# Shaping a nanobody against a DUF192 protein

The starting design is a nanobody that rests all three of its complementarity-determining regions (CDRs) against a DUF192 domain-containing protein from Bacillota. Every structure and outcome here reflects a prediction model's view of the interface, not a laboratory measurement.

Target sequence: MKVVEIYQNNKKVYNGPIYLANNFYSRLMGLMGKDKIGDEEGIFFRNVNRIHTFFMKFDIDVVYLNKEYVVLDVETIQPNKIGKFVKGAKHVLELNANKGAKLTKQKIDIV

Starting nanobody: QVQLQESGGGLVQAGGSLRLSCAASGRTFSIDFTGWYRQAPGKEREFVATIAWFGRTDYADSVKGRFTISRDNAKNTVYLQMNSLKPEDTAVYYCAAFEYEYDEDDPGLYKFIDYWGQGTQVTVSS

Folding the sequences together gives this model.
């Protein structure tokens, strides 16, 4: 899976790795079955508006992004839940719990 | 669209068994996950069990070892076998199905869609 970097205000936000999920199967599978992820590890889902945490074993932060990659909202979700509906969401970034707080509600750059 | 209909609820004594069924109709081949949820009076709806399209299952800790989810693809039906029932299992049980669906009105976007049945009452007497 390809790795990307997340910038906000021209500063790299996470040490990573941040994986790019850019096909249907990657979007469906997500972090299913993992026992944990690294402190600043994450997965970026292009072209989805909501997520699920089925089969997950740990809490995550979900960052909702519009089509211009502006942060709309952030929530922490427990396993076996469905993410909330966020109007205008076009992409999602999943992070370790509480790591979404590093982002402000401004545009991010993904490289 | 997907429609879900639960059946098999009822009154049973503690220690007994029930088997719930969830019959799905409509565009059922697109369903990625099917699951069971329950809601007791005055409480939030809670996860009970799920089965993915590739057959993997998961359960809430409170029901592990007592409940079994299974699927019959030929009948488009998902089952919840409930054994060793306790009064704490008393609730309305809902079947739910989940999928990612391509949004024809927003090309490139996949929406996560949830479908819910009407619920079936399970009452476990002591």
């Amino acid at each position: 899976m390809k790795v990307v970097e997340i910038y906000q205000n021209n500063k790299k936000v996470y040490n990573g790795p941040i994986y790019l999920a850019n096909n249907f199967y990657s979007r469906l599978m997500g972090l299913m079955g993992k026992d944990k992820i690294g402190d600043e590890e994450g997965i970026f889902f292009r072209n989805v508006n909501r997520i699920h945490t089925f089969f997950m074993k740990f809490d995550i932060d979900v960052v909702y992004l519009n089509k211009e990659y502006v942060v709309l909202d952030v929530e922490t979700i427990q396993p076996n839940k469905i993410g909330k509906f966020v109007k205008g969401a076009k992409h999602v970034l999943e992070l370790n719990a509480n790591k979404g707080a590093k982002l402000t509600k401004q545009k991010i750059d993904i490289v | 669209q997907v429609q879900l209909q639960e059946s098999g609820g009822g009154l049973v004594q503690a220690g007994g068994s029930l088997r719930l069924s969830c019959a799905a109709s409509g565009r059922t081949f697109s369903i990625d996950f099917t699951g069971w949820y329950r809601q007791a009076p005055g409480k939030e709806r809670e996860f009970v069990a799920t089965i993915a399209w590739f057959g993997r299952t998961d359960y809430a800790d409170s029901v592990k070892g007592r409940f079994t989810i299974s699927r019959d693809n030929a009948k488009n039906t998902v089952y919840l076998q409930m054994n060793s029932l306790k009064p704490e299992d008393t609730a309305v049980y809902y079947c739910a199905a989940f999928e990612y669906e391509y949004d024809e009105d927003d090309p490139g976007l996949y929406k996560f869609i949830d479908y819910w049945g009407q619920g079936t009452q399970v009452t476990v007497s002591s």

Residues are numbered sequentially along each chain, without an antibody numbering scheme. CDR1 and CDR2 cover a largely hydrophobic surface that includes target L28, M29, M32 and F55. CDR3 follows the target loop from N47 to H52, forming backbone hydrogen bonds, and its D106 and D114 make salt bridges with target K90 and R50, respectively.

Each candidate is compared with the parent sequence, the best design so far. Its changes are carried forward only if it improves on that parent.

## The hydrophobic surface and its neighbours

The model suggests that F33M/L109G leaves affinity for the target far lower than before. In the parent, binder F33 nestles among target L28, M32, H52, F54 and F55, while binder L109 lies against target N47, V48, N49 and K90. The candidate cannot be placed reliably. Losing hydrophobic bulk at two sites is a plausible cause, though their shares cannot be separated.

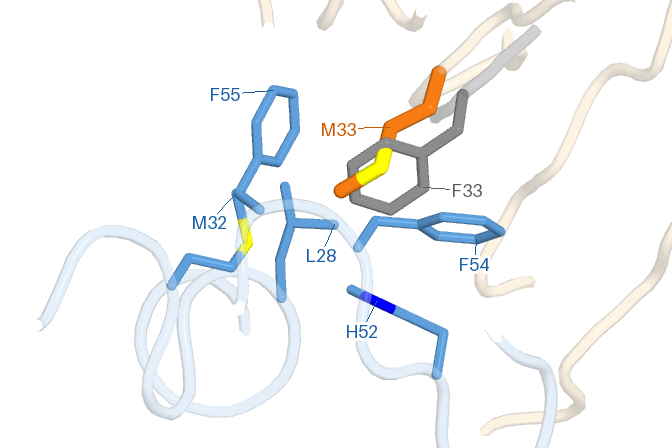
F33M beside target L28, M32, H52, F54 and F55, with the old side chain gray, the new one orange and target residues blue. Here and below, any dashes link polar atoms that lie close in one sampled model; the discussion ignores those that don't recur across predictions.

With E99L/L109F in place, the binder is predicted to hold the target more tightly. Binder position 99 has no stable contact in either form. F109 meets the same target residues as leucine, and its ring may fill the site better, but neither change is tested alone. This candidate becomes the parent sequence.

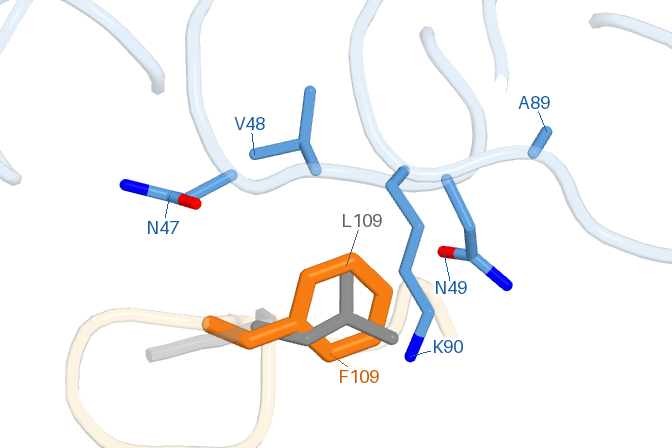
L109F among target N47, V48, N49, A89 and K90.

D58Y is a predicted loss for binding. The tyrosine keeps the aspartate's contact with target F55 and adds a hydrogen bond to target N80. These contacts do not explain the loss, a reminder that extra interactions need not improve a design.

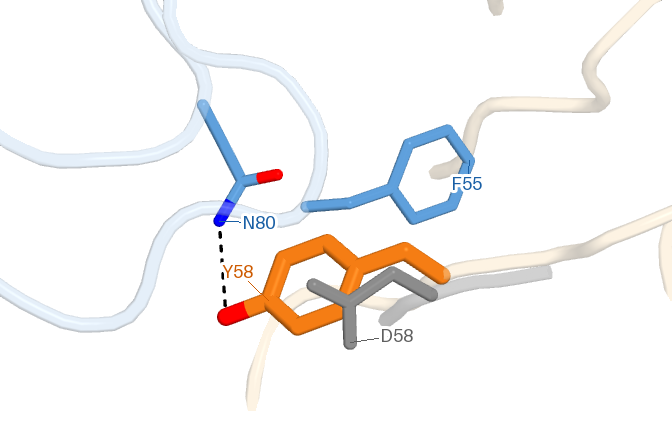
D58Y beside target F55 and N80.

According to the model, T34N/F54N raises affinity. Binder position 34 makes no lasting contact before or after, and binder N54 gives up the phenylalanine's contacts with target M29 and M32. Elsewhere, binder D114 now touches target I82, but the contacts offer no clear reason for the gain. Both changes enter the parent sequence.

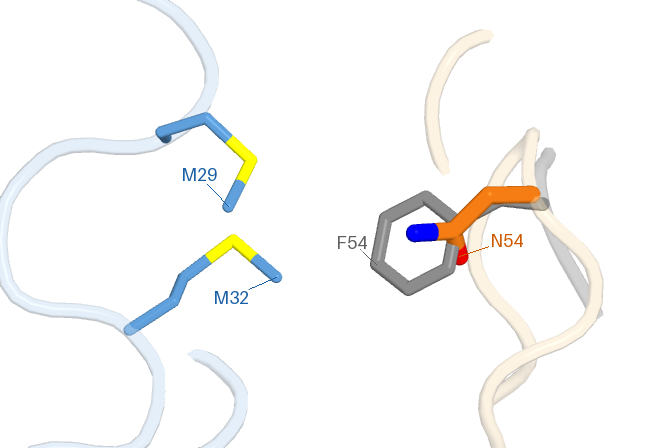
The binder's F54N near target M29 and M32.

Carrying W53M/K111V, the binder is expected to bind about as before. Binder W53 rests on target L28, M29 and M32, whereas methionine finds no steady partner. At binder position 111, lysine and valine both merely graze target N49. The tryptophan's contacts appear dispensable in this pairing, but the parent stays.

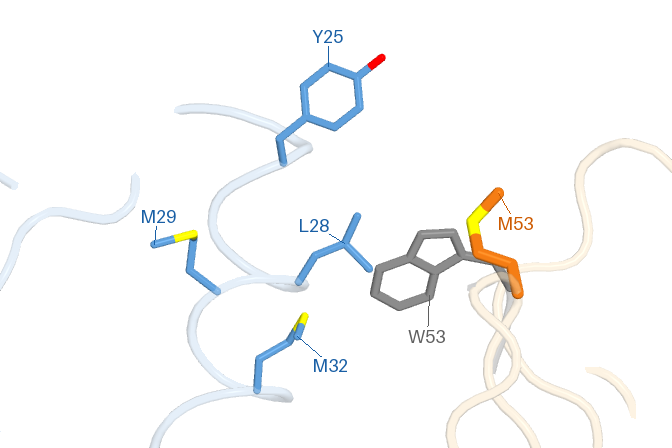
W53M near target Y25, L28, M29 and M32.

D58R/F98Y is a computed loss for binding. In this parent, binder D58 forms a salt bridge with target K57. Arginine reverses the charge and loses that bridge, although it reaches target N80. Binder Y98 keeps the contacts with target F54 and I82 but brings a hydroxyl to these nonpolar partners. Either change could be responsible.

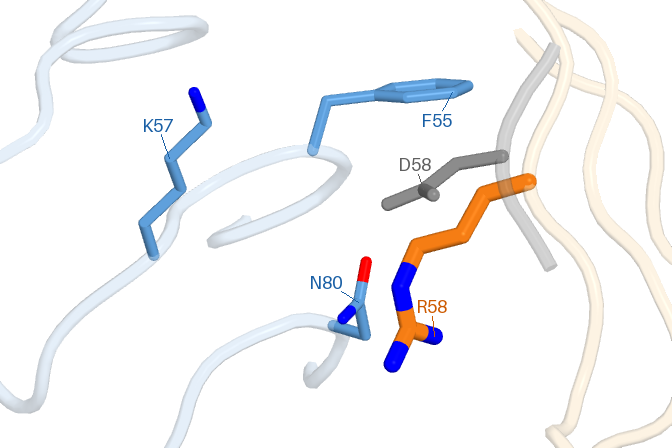
D58R beside target F55, K57 and N80.

The model indicates that F33M/F98I lowers affinity. Binder M33 still meets target H52, F54 and F55 but no longer reaches target L28 and M32. Binder I98 retains target F54 and I82 and adds H52. Both candidates containing F33M fare poorly, which suggests that a ring spans this surface better, although each carries a second change.

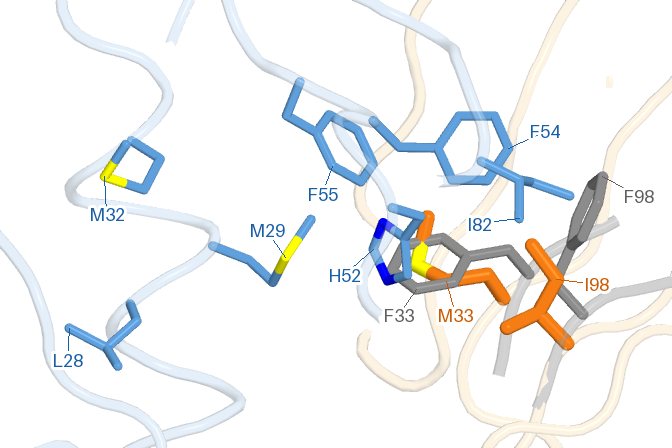
F33M/F98I among target L28, M32, H52, F54, F55 and I82.

## Along the target's N47–H52 loop

Once Y100H is introduced, the binder is predicted to bind more loosely. Binder Y100 contacts target L28, V48 and H52 and hydrogen-bonds to the backbone of target R50. Histidine only brushes target F24, L28 and H52. The shorter side chain probably cannot provide both the packing and the reach to that backbone.

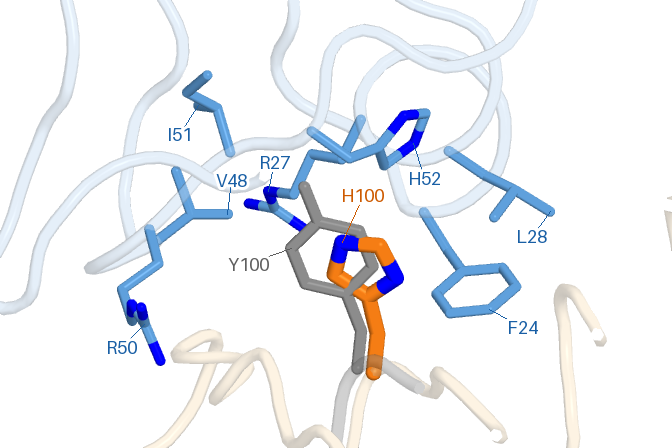
Y100H among target F24, L28, V48, R50 and H52.

D106W/F112L is roughly binding-neutral in the model and is not kept. Binder W106 trades the salt bridge with target K90 for contact with target K67. Binder L112 preserves the packing against target R50, H52 and I82 and the backbone hydrogen bond to target N49, adding another to R50. Both changes may be tolerated, or their effects may cancel.

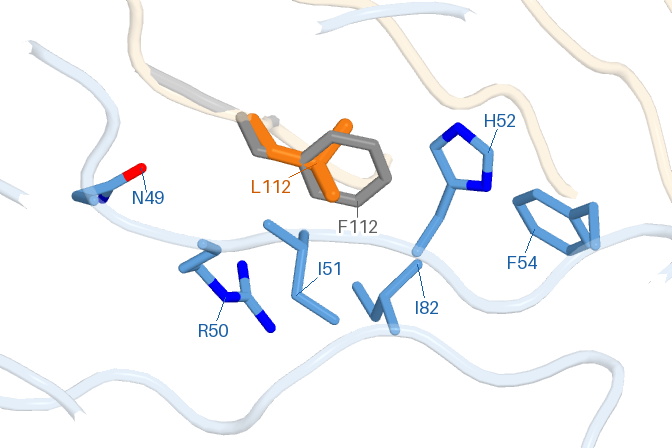
F112L beside target N49, R50, I51, H52 and I82.

The prediction for D32F/F109W is an affinity far below the parent's. Binder F32 keeps target L28 and gains target F24. Binder W109 loses target V48 and N49 while picking up target K67, and the backbone hydrogen bond from binder F112 to target N49 disappears. The indole may be too bulky to let CDR3 seat properly, though D32F could also contribute.

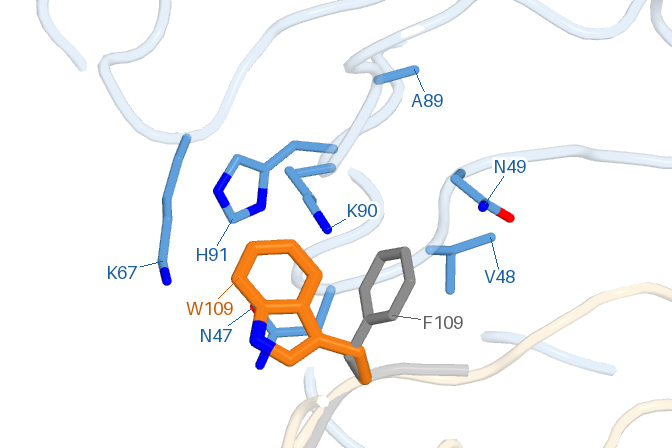
F109W among target N47, V48, N49, K67 and K90.

With G108T/F109Y, the modelled binder grips the target less tightly. Binder T108 makes a backbone hydrogen bond to target N47, which glycine scarcely touches. Binder Y109 keeps the ring's contacts and bonds to the backbone of target A89. However, the salt bridge between binder D106 and target K90 is lost. That loss, or the loss of glycine's flexibility, may outweigh the new bonds.

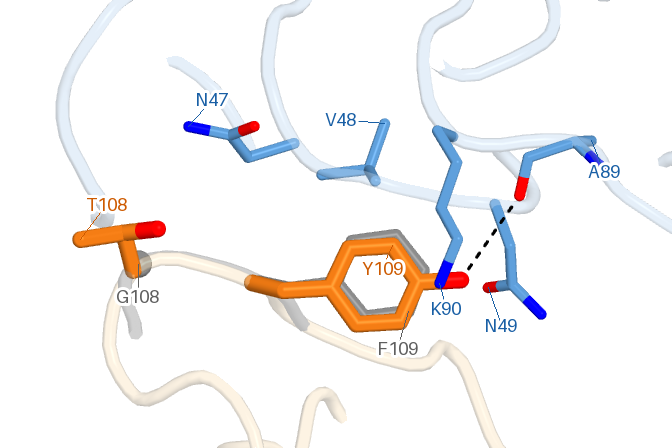
G108T/F109Y beside target N47, V48, N49, A89 and K90.

## The binder's acidic contacts

D32N is predicted to be about neutral for binding and is not carried forward. Aspartate and asparagine are similar in shape, and both lean on target L28, so the negative charge seems unimportant here.

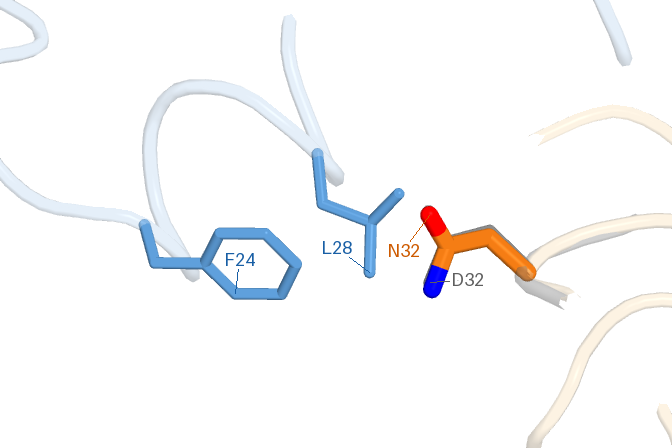
D32N near target F24 and L28.

The model suggests that D58Y/D114N leaves affinity much lower. Binder Y58 again hydrogen-bonds to target N80, but two salt bridges vanish: binder D58 with target K57, and binder D114 with target R50. The new N114 only skims target I82. D58Y alone costs less in an earlier parent, so neutralizing position 114 probably adds to the damage.

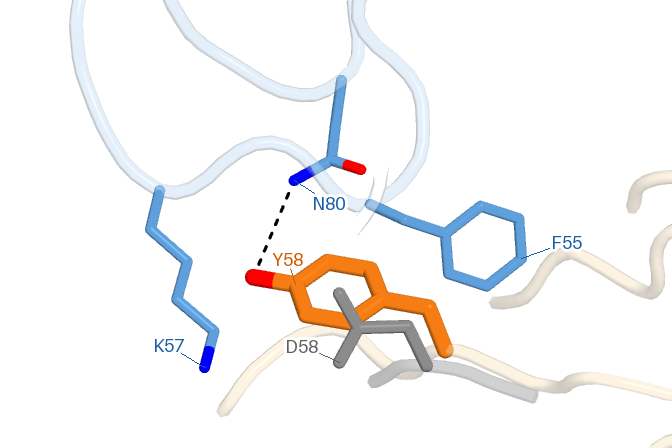
D58Y beside target F55, K57 and N80.

## CDR3 from position 100 to 110

When Y100I/Y110W is introduced, the binder is expected to bind more weakly. Binder W110 preserves the tyrosine's contacts with target F24 and R27 and its backbone bond with target N47. Binder I100 touches target F24 and L28 but loses target V48, H52 and the hydrogen bond to R50. The parallel with Y100H points to position 100 as the likelier cause.

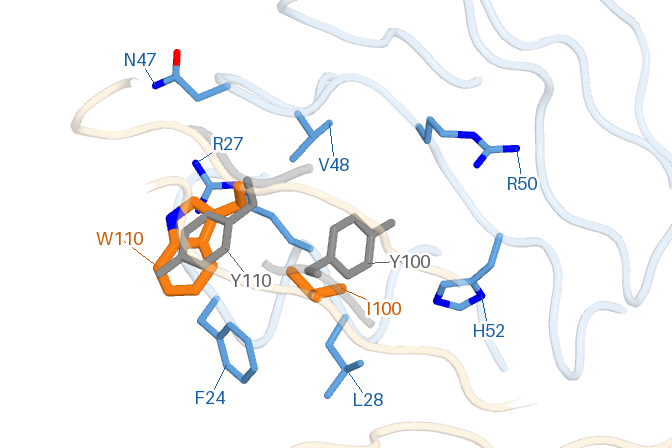
Y100I/Y110W among target F24, R27, L28, N47, V48, R50 and H52.

G108D/F109M is a modelled loss for binding. Binder D108 hardly reaches target N47, and binder M109 meets the same residues as phenylalanine, so the local contacts explain little. A flexible methionine may fit less snugly than a ring, or the loop may prefer glycine at 108.

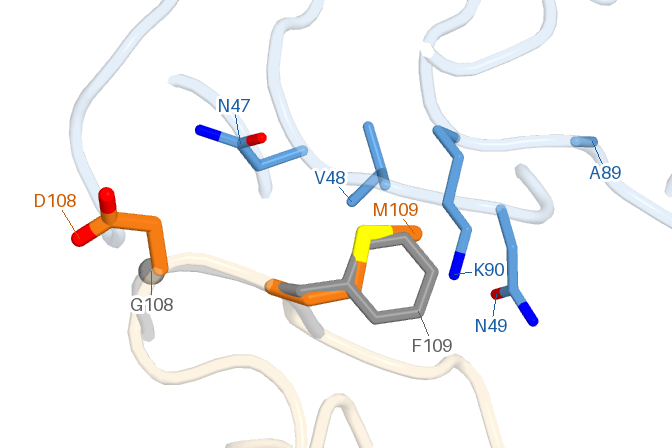
G108D/F109M beside target N47, V48, N49, A89 and K90.

The model suggests that Y102E leaves affinity higher than before. Neither residue contacts the target steadily, but binder Y110 regains a backbone hydrogen bond with target N49 that is present in the starting design. The effect may be indirect, through loop shape or attraction to the target's basic residues. Y102E joins the parent sequence.

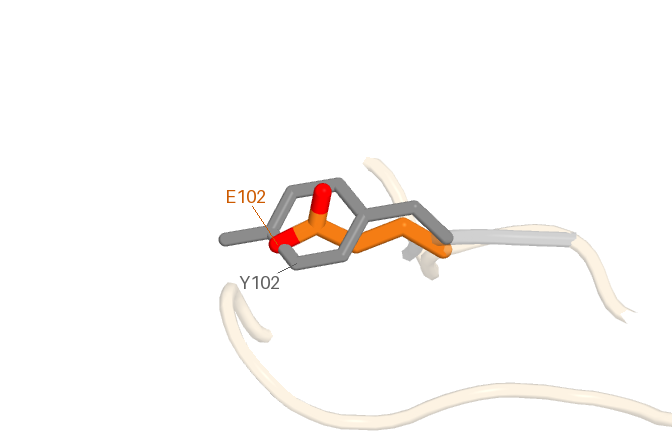
Y102E, with no target residue close enough to be drawn.

With F109Q/Y110F in place, the binder is predicted to hold the target more loosely. Binder F110 keeps the tyrosine's interactions. Binder Q109 hydrogen-bonds to the backbone of target N47 and K90 but no longer lies against target V48 and N49, and binder Y100 loses its bond to target R50. Polar bonds at 109 seem a poor exchange for the ring's packing, though the pair does not isolate this.

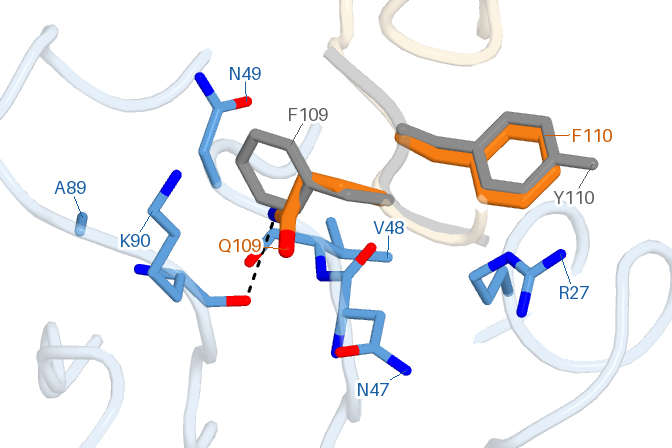
F109Q/Y110F among target R27, N47, V48, N49 and K90.

## The interface as a whole

The best design carries T34N/F54N/E99L/Y102E/L109F. It is predicted to bind far better than the starting nanobody, and its interface is modelled with confidence.

Final sequence: QVQLQESGGGLVQAGGSLRLSCAASGRTFSIDFNGWYRQAPGKEREFVATIAWNGRTDYADSVKGRFTISRDNAKNTVYLQMNSLKPEDTAVYYCAAFLYEEDEDDPGFYKFIDYWGQGTQVTVSS

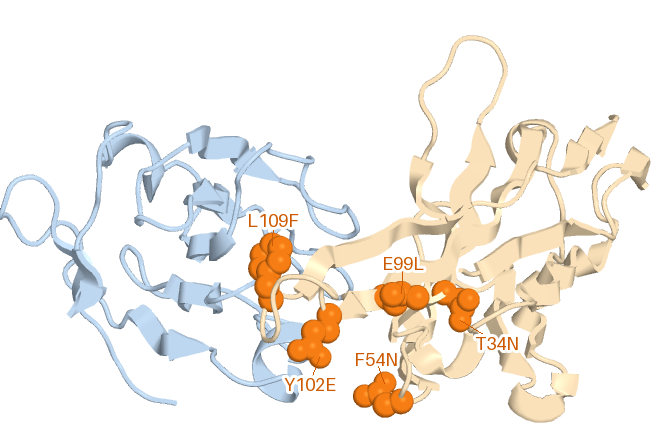
The final complex, with the target pale blue, the binder pale orange and the side chains that differ from the start as orange spheres.

The predictions favor a binder that covers the target's hydrophobic surface with aromatic rings and pairs its CDR3 backbone with the neighbouring loop. The clearest preference is for tyrosine at binder position 100, where it reaches the backbone of target R50. Paired changes also support phenylalanine at binder positions 33 and 109 and, less clearly, 98. Aspartate is favored at 58, beside target F55 and K57, and probably at 114, opposite target R50.

Binder positions 110 and 112 keep their backbone bonds with the other hydrophobic side chains tried there, and 53 and 111 appear tolerant. Positions without steady contacts also deserve attention, as Y102E shows.

The predictions argue against shortening binder Y100, removing the acids at 58 and 114, or, on paired evidence, replacing G108 or making 109 tiny, bulkier, more flexible or more polar. On this target they favor preserving close packing and existing salt bridges over trading them for new hydrogen bonds.